The binder covered a surface of a DUF3368 domain-containing protein from the DPANN group, made up of helices and a loop running between them. The helices presented a largely aromatic patch bordered by arginines, while the loop offered polar side chains and exposed backbone groups.

Target sequence: MIISNSSPIIVLGKLGRLDLLKKCCGTVIVPAHVRAEILKKEGAVETLAFQKAVQEKWVLVERVSVHKNLQTSKIGKGEKEAISLAHKKKLVLLLDDDVARSYASMLNVEAHGTLFILYRSHAKKIITKNEAKHLLDTMISQGFYLSTEVYARFIETL

Starting minibinder, 81 residues: SEELMMEIQEILFHVVVDDPDIPMLQILERRLERMLATERVTQEMRDLIHETLRLIRAALPAKKREQRRRSGEGGRGRRRQ

In the starting design, the binder's first helix lay across target Leu115, Phe116, Tyr119 and Phe154 and formed salt bridges with target Arg101 and Arg120. Its second helix ran along target Ser105, Asn108 and Glu110. Each mutant carried one substitution in the binder and was compared with the working design, the best sequence up to that point. All structures and effects on binding were computed, and none was measured.

## Mutant 1: Glu10 to Asp

Changing Glu10 to Asp in the first helix was predicted to weaken binding, and the substitution was dropped. Like glutamate, aspartate lay against target Phe116 and paired with target Arg120, and binder Gln9 gained a backbone hydrogen bond to target Tyr119. These contacts did not explain the decline, although the shorter side chain may have held the salt bridge in a poorer geometry.

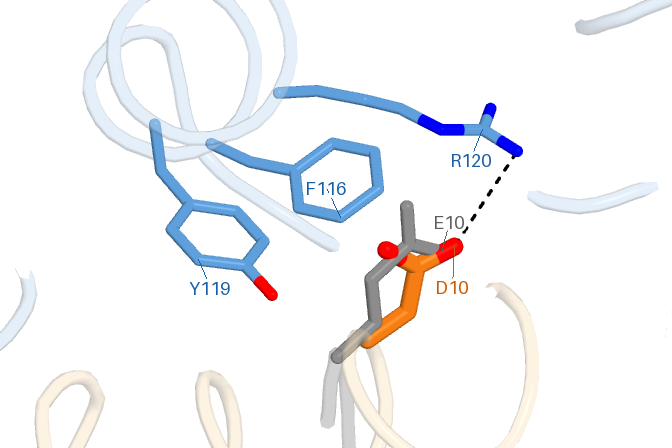
Glu10 to Asp beside target Phe116, Tyr119 and Arg120, with the old side chain in gray, the new one in orange and target residues in blue. These views use one predicted model apiece and draw its polar contacts as dashes; the description keeps to bonds found in a majority of the models.

## Mutant 2: Leu28 to Arg

Leu28 to Arg, in the second helix, scored far below the working design. Leucine had only grazed target Glu110, whereas arginine lay against it and formed a salt bridge. However, the binder shifted, and its Pro23, Met24 and Ile27 lost their respective contacts with target Ser105, Glu110 and Asn108. The new charge pair apparently could not make up for unseating the helix, and leucine was kept.

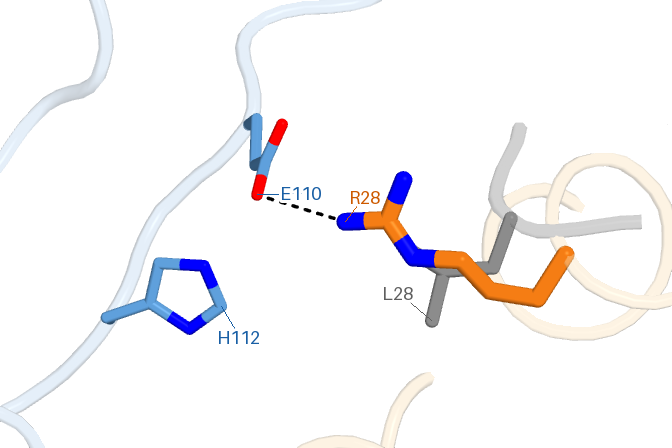
Leu28 to Arg, with target Glu110 and His112.

## Mutant 3: His14 to Thr

With His14 changed to Thr in the first helix, the mutant was predicted to bind more tightly and became the working design. Threonine stayed against target His112 but gave up histidine's hydrogen bond to the backbone of target Ala111, and binder Met24 lost contact with target Ser105. Such losses did not account for an improvement. One possibility was that the smaller residue fitted more easily beside the target loop.

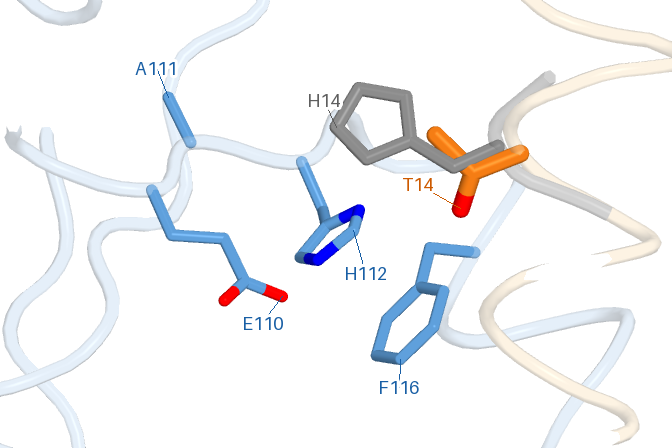
His14 to Thr near target Glu110, Ala111, His112 and Phe116.

## Mutant 4: Val17 to Gly

The Val17 to Gly mutant was predicted to bind far more weakly and was discarded. Near the end of the first helix, valine had rested on target Arg153 and Phe154, while glycine scarcely reached target Val150 and Arg153. Removing the side chain probably left the edge of the aromatic patch uncovered, and the flexibility of glycine may also have loosened the helix.

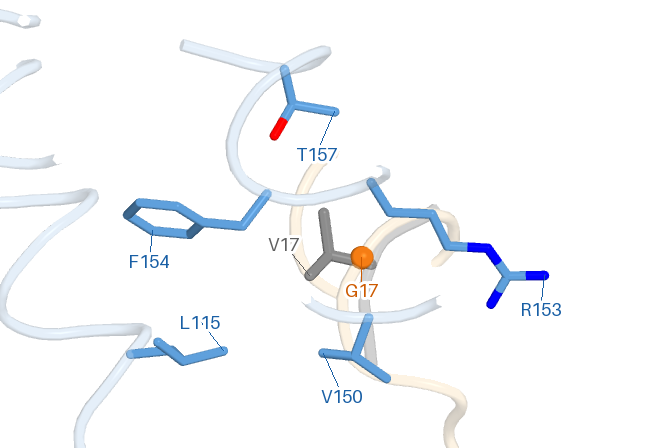
Val17 to Gly, with target Leu115, Val150, Arg153, Phe154 and Thr157.

## Mutant 5: Gln9 to His

Gln9 to His scored about level with the working design and was not adopted. This first-helix position went from a marginal contact with target Tyr119 to a backbone hydrogen bond with it. Glutamine had made such a bond in mutant 1, so the interaction did not appear to require histidine.

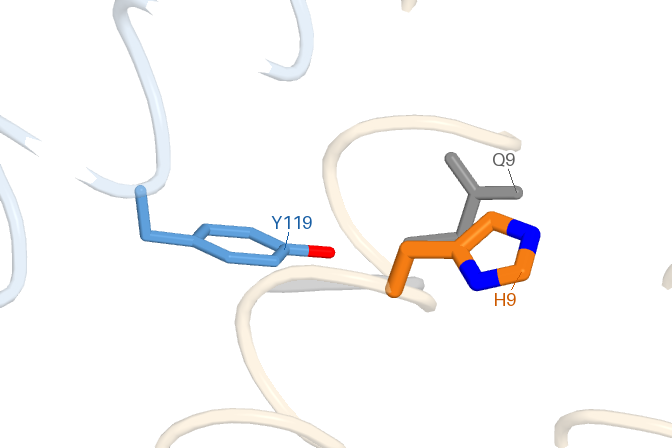
Gln9 to His beside target Tyr119.

## Mutant 6: Phe13 to Met

Predicted binding was essentially unchanged by Phe13 to Met, and phenylalanine stayed. From the first helix, its ring had contacted target Leu115, Phe116, Tyr119, Phe154 and Thr157. Methionine kept target Phe116, Tyr119 and Thr157, while binder Ile27 gained contact with target Glu110. A flexible hydrophobic chain seemed able to cover enough of the patch to stand in for the ring.

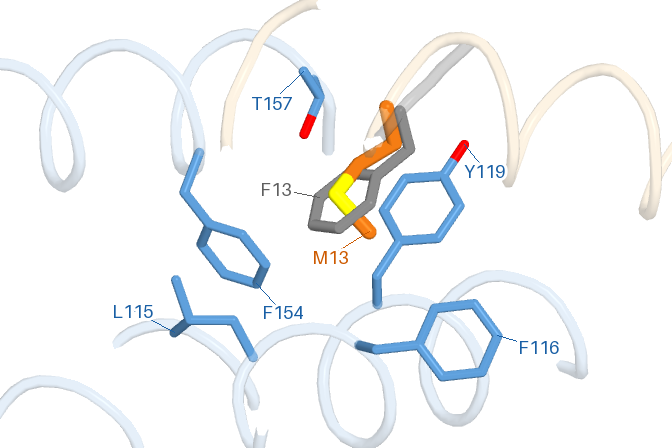
Phe13 to Met among target Leu115, Phe116, Tyr119, Phe154 and Thr157.

## Mutant 7: Asp19 to Glu

Asp19 to Glu, in the loop after the first helix, scored about the same as the working design and was not retained. Aspartate had hardly reached target Arg153, but glutamate formed a salt bridge with it and lay against both it and target Val150. Binder Ile27 also met target Ser105. The added contacts may have been offset by the cost of desolvating and ordering a flexible, charged side chain.

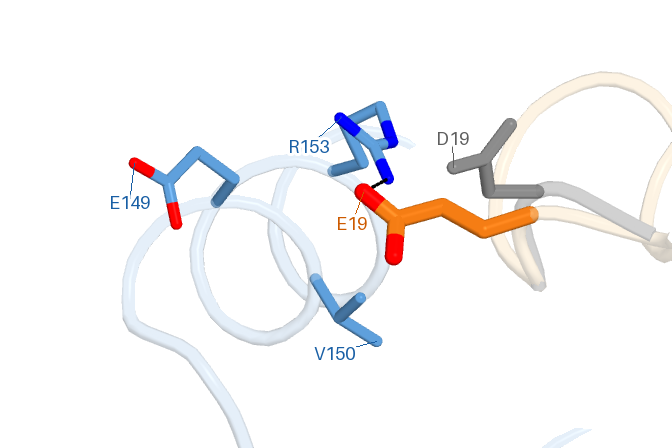
Asp19 to Glu near target Glu149, Val150 and Arg153.

## Mutant 8: Glu10 to Trp

The mutant carrying Glu10 to Trp scored far below the working design and was rejected. Tryptophan kept the contacts with target Phe116 and Tyr119, reached target Leu115 and His112, and hydrogen-bonded to the latter. The salt bridge to target Arg120 disappeared, however, and binder Phe13 and Val17 lost target Phe116 and Phe154, respectively. Besides removing a charge pair, the bulky ring probably crowded its neighbors off parts of the aromatic patch.

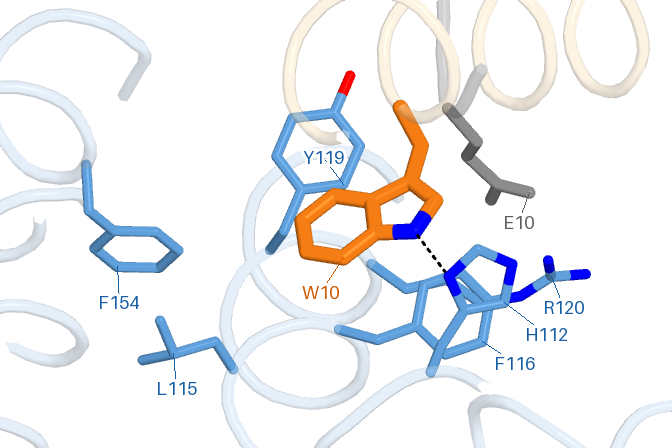
Glu10 to Trp, with target His112, Leu115, Phe116, Tyr119, Arg120 and Phe154.

## Mutant 9: Pro23 to Gln

Weaker binding was predicted for Pro23 to Gln, so proline remained. Early in the second helix, proline had rested against target Ser105 and Met106, whereas glutamine contacted only the serine. The lost contact with target Met106 may have mattered, as may the rigidity that proline lends to the start of a helix.

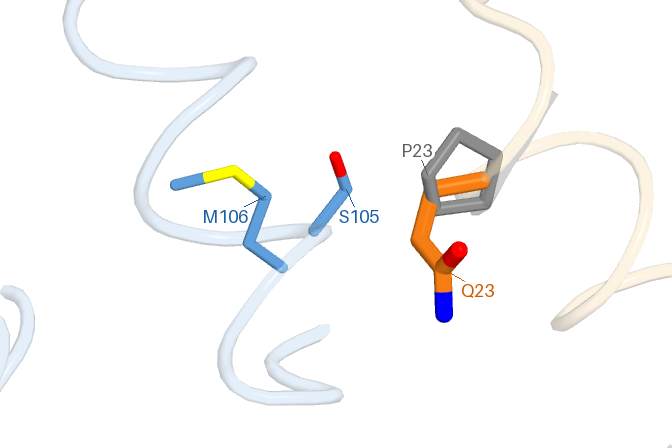
Pro23 to Gln beside target Ser105 and Met106.

## Mutant 10: Ile27 to Phe

Ile27 to Phe, in the second helix, scored below the working design and was set aside. Isoleucine had sat against target Asn108, but phenylalanine left that residue and only brushed target Glu110. Binder Arg30 also lost its hydrogen bond to target Asn108. The larger ring seemed to fit this polar loop poorly, disturbing an interaction one helical turn away.

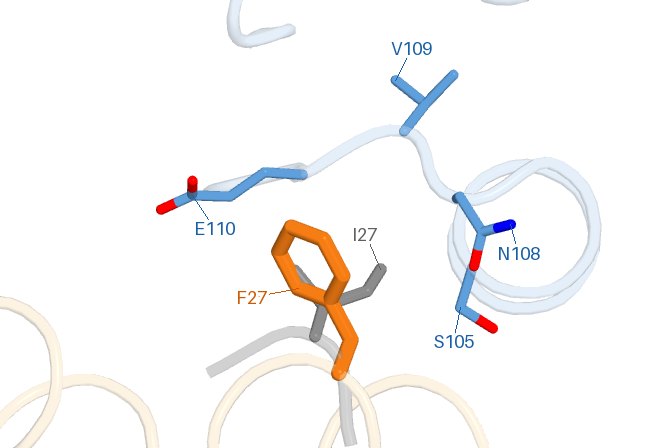
Ile27 to Phe near target Ser105, Asn108, Val109 and Glu110.

## Mutant 11: Asp18 to Glu

The Asp18 to Glu mutant was predicted to bind more tightly, and Glu18 joined Thr14 in the working design. At the end of the first helix, glutamate preserved the salt bridge to target Arg101. It also lay against target His112 and hydrogen-bonded to that residue and to the backbone of target Gly113, while binder Val16 settled against target Arg153. The extra methylene probably let the carboxylate reach the target loop without leaving its charged partner.

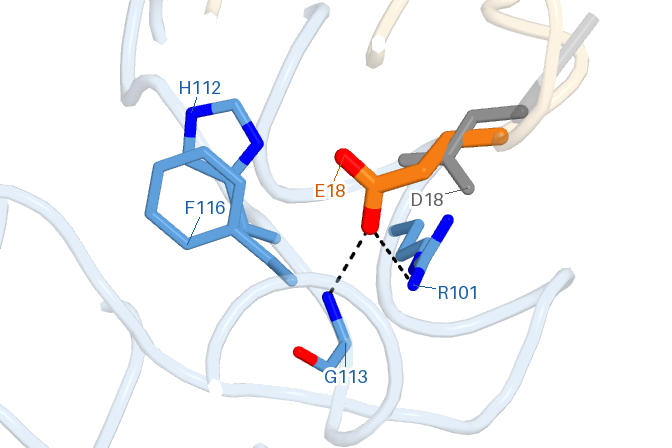
Asp18 to Glu, with target Arg101, His112, Gly113 and Phe116.

## Mutant 12: Pro23 to Arg

Pro23 to Arg made no appreciable difference to predicted binding and was not carried forward. In the current working design, proline contacted only target Ser105. Arginine kept that contact, reached target Met106, and hydrogen-bonded to target Asn108 and the Ser105 backbone. These additions may have compensated for the loss of proline in a way that glutamine could not.

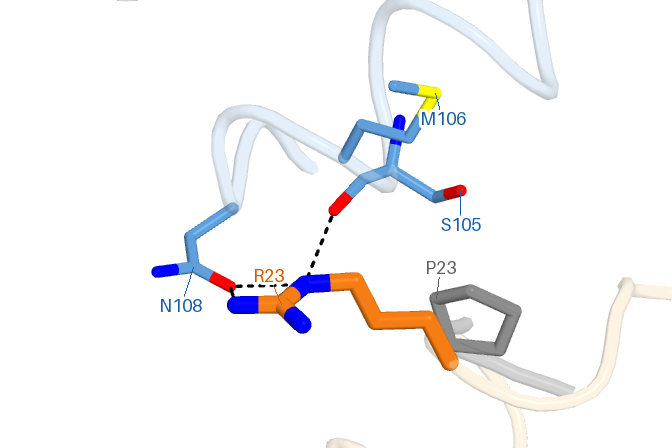
Pro23 to Arg beside target Ser105, Met106 and Asn108.

## Mutant 13: Arg80 to Ser

Arg80 to Ser scored on a par with the working design, which stayed as it was. The position lay in the binder's C-terminal tail, where neither residue made lasting contact with the target. Its charge therefore seemed to matter little to the interface.

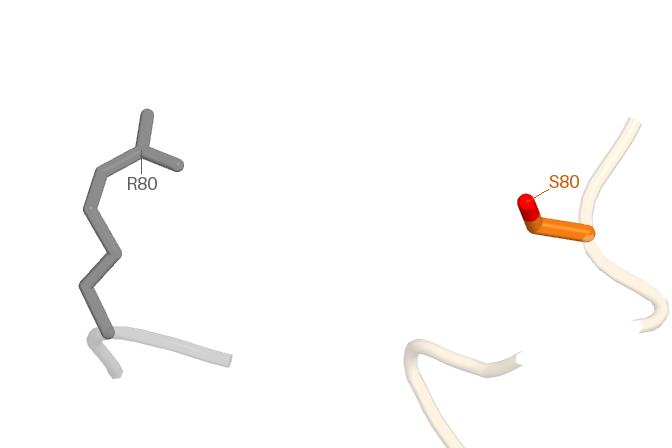
Arg80 to Ser, with the old binder laid onto the new pose and no target residue close enough to draw.

## Mutant 14: Val17 to Ala

Val17 to Ala gave a mutant predicted to bind more weakly, and valine was retained. Alanine still touched target Arg153 but fell short of target Phe154. Binder Val16 lost both its packing and its backbone hydrogen bond with target Arg153, although binder Gln9 gained a backbone hydrogen bond to target Tyr119. Together with the larger decline for glycine, this suggested that the site needed enough nonpolar bulk to reach the aromatic patch.

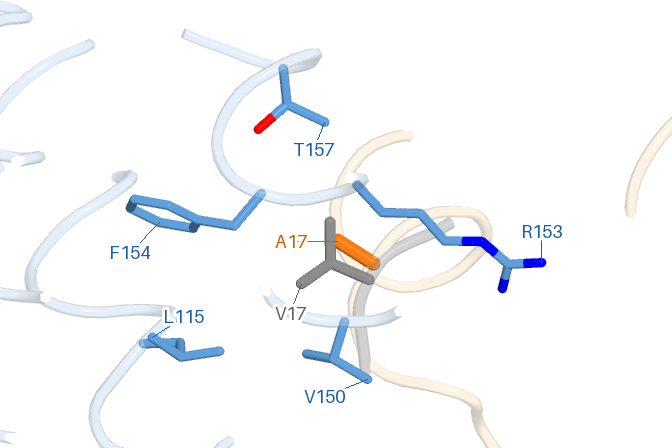
Val17 to Ala near target Leu115, Val150, Arg153, Phe154 and Thr157.

## Mutant 15: Met35 to Ile

No real change in binding was predicted for Met35 to Ile, and it was not kept. Neither side chain engaged the target consistently from this part of the second helix, which probably explained why one hydrophobic residue could replace another.

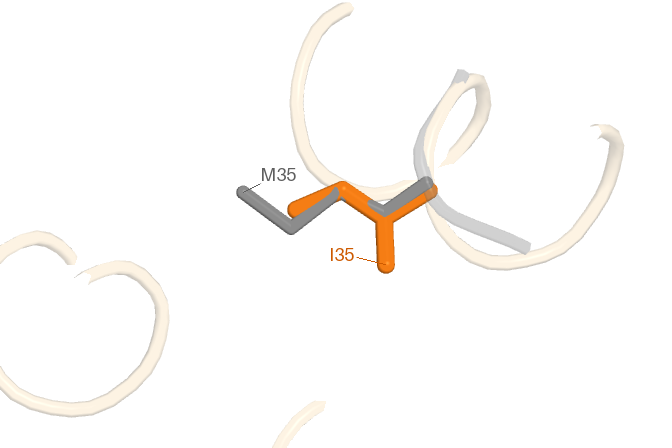
Met35 to Ile, with no target residue near enough to be shown.

## Mutant 16: Arg31 to Leu

With Arg31 changed to Leu, the mutant scored about even with the working design and did not replace it. This second-helix position lost its salt bridge to target Glu110, which leucine only skimmed. Binder Pro23 gained contact with target Met106, while binder Val16 no longer packed against target Arg153. The salt bridge appeared dispensable, perhaps because water competed for both charges.

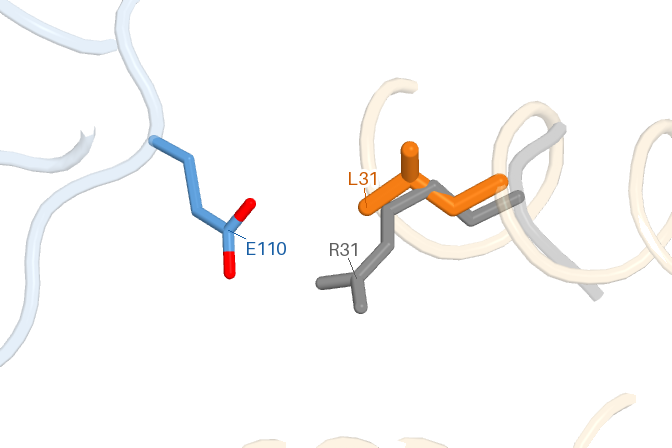
Arg31 to Leu beside target Glu110.

## Mutant 17: Glu18 to Lys

Glu18 to Lys scored below the working design, so glutamate stayed. Lysine placed a positive charge near target Arg101, losing the salt bridge and the interactions with target His112 and Gly113. Binder Thr14 lost a hydrogen bond it had by then formed with target His112, and binder Phe13 and Val16 lost some packing. New contacts from binder Val17, Pro23 and Ile27 apparently did not offset the charge repulsion and broken hydrogen bonds.

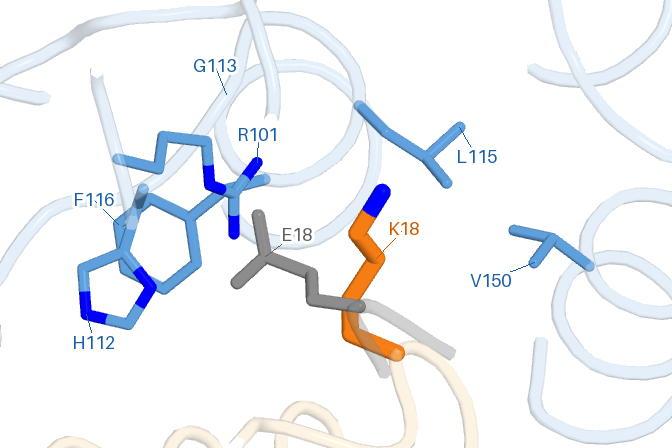
Glu18 to Lys, with target Arg101, His112, Gly113, Leu115, Phe116 and Val150.

## Mutant 18: Met24 to Leu

The Met24 to Leu mutant was predicted to bind about as tightly as the working design and was not adopted. Both residues lay against target Glu110 from the second helix. Binder Asp21 moved its hydrogen bond from target Ser105 to Ser102, binder Thr14 lost its hydrogen bond to target His112, and binder Ile27 left target Asn108. This side of the interface seemed to tolerate some rearrangement.

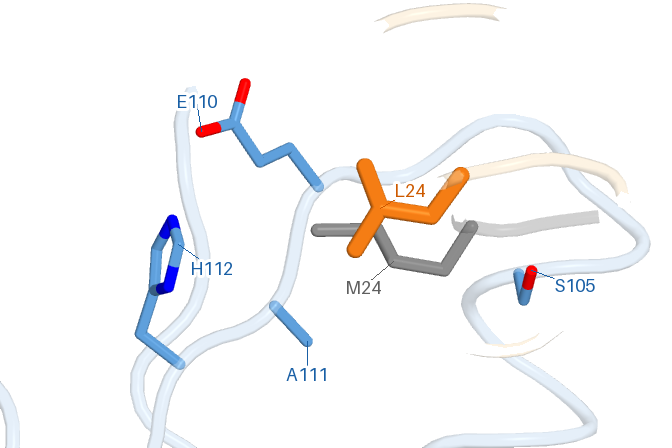
Met24 to Leu near target Ser105, Glu110, Ala111 and His112.

## The final design and the target's preferences

The best design combined His14 to Thr with Asp18 to Glu. It scored above the starting design, and its interface was predicted with confidence.

Final sequence: SEELMMEIQEILFTVVVEDPDIPMLQILERRLERMLATERVTQEMRDLIHETLRLIRAALPAKKREQRRRSGEGGRGRRRQ

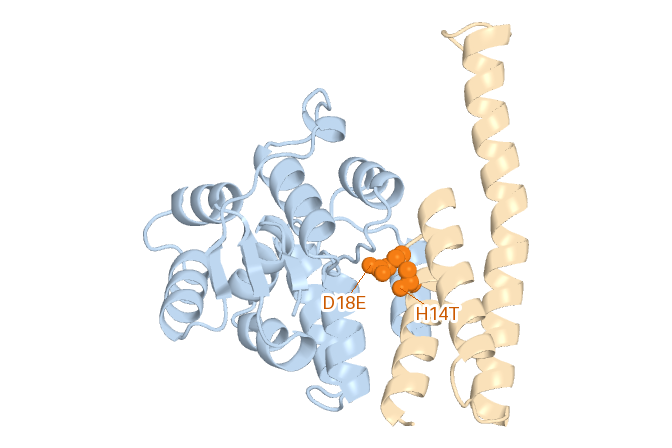
The final complex, with the target in pale blue, the binder in pale orange and the substituted side chains, Thr14 and Glu18, as orange spheres.

The predictions favored a first helix that covered the target's aromatic patch with hydrophobic side chains and met the flanking arginines with acidic ones. Binder position 13 accepted phenylalanine or methionine, while position 17 did best with the bulk of valine against target Arg153 and Phe154. Glutamate was preferred to aspartate at binder position 10, facing target Arg120, and at position 18, where it linked target Arg101 to His112 and Gly113. At binder position 14, threonine was favored over the larger histidine.

On the binder's second helix, the predictions supported proline or arginine at position 23, isoleucine at 27 and leucine at 28, while positions 24 and 31 also tolerated leucine. They disfavored shrinking position 17, placing large rings at 10 or 27, using glutamine at 23, and introducing a positive charge at 18 or 28. Extra contacts alone did not ensure tighter predicted binding, and the mutants that gained them at positions 10 and 28 while disrupting their neighbors' packing were among the poorest.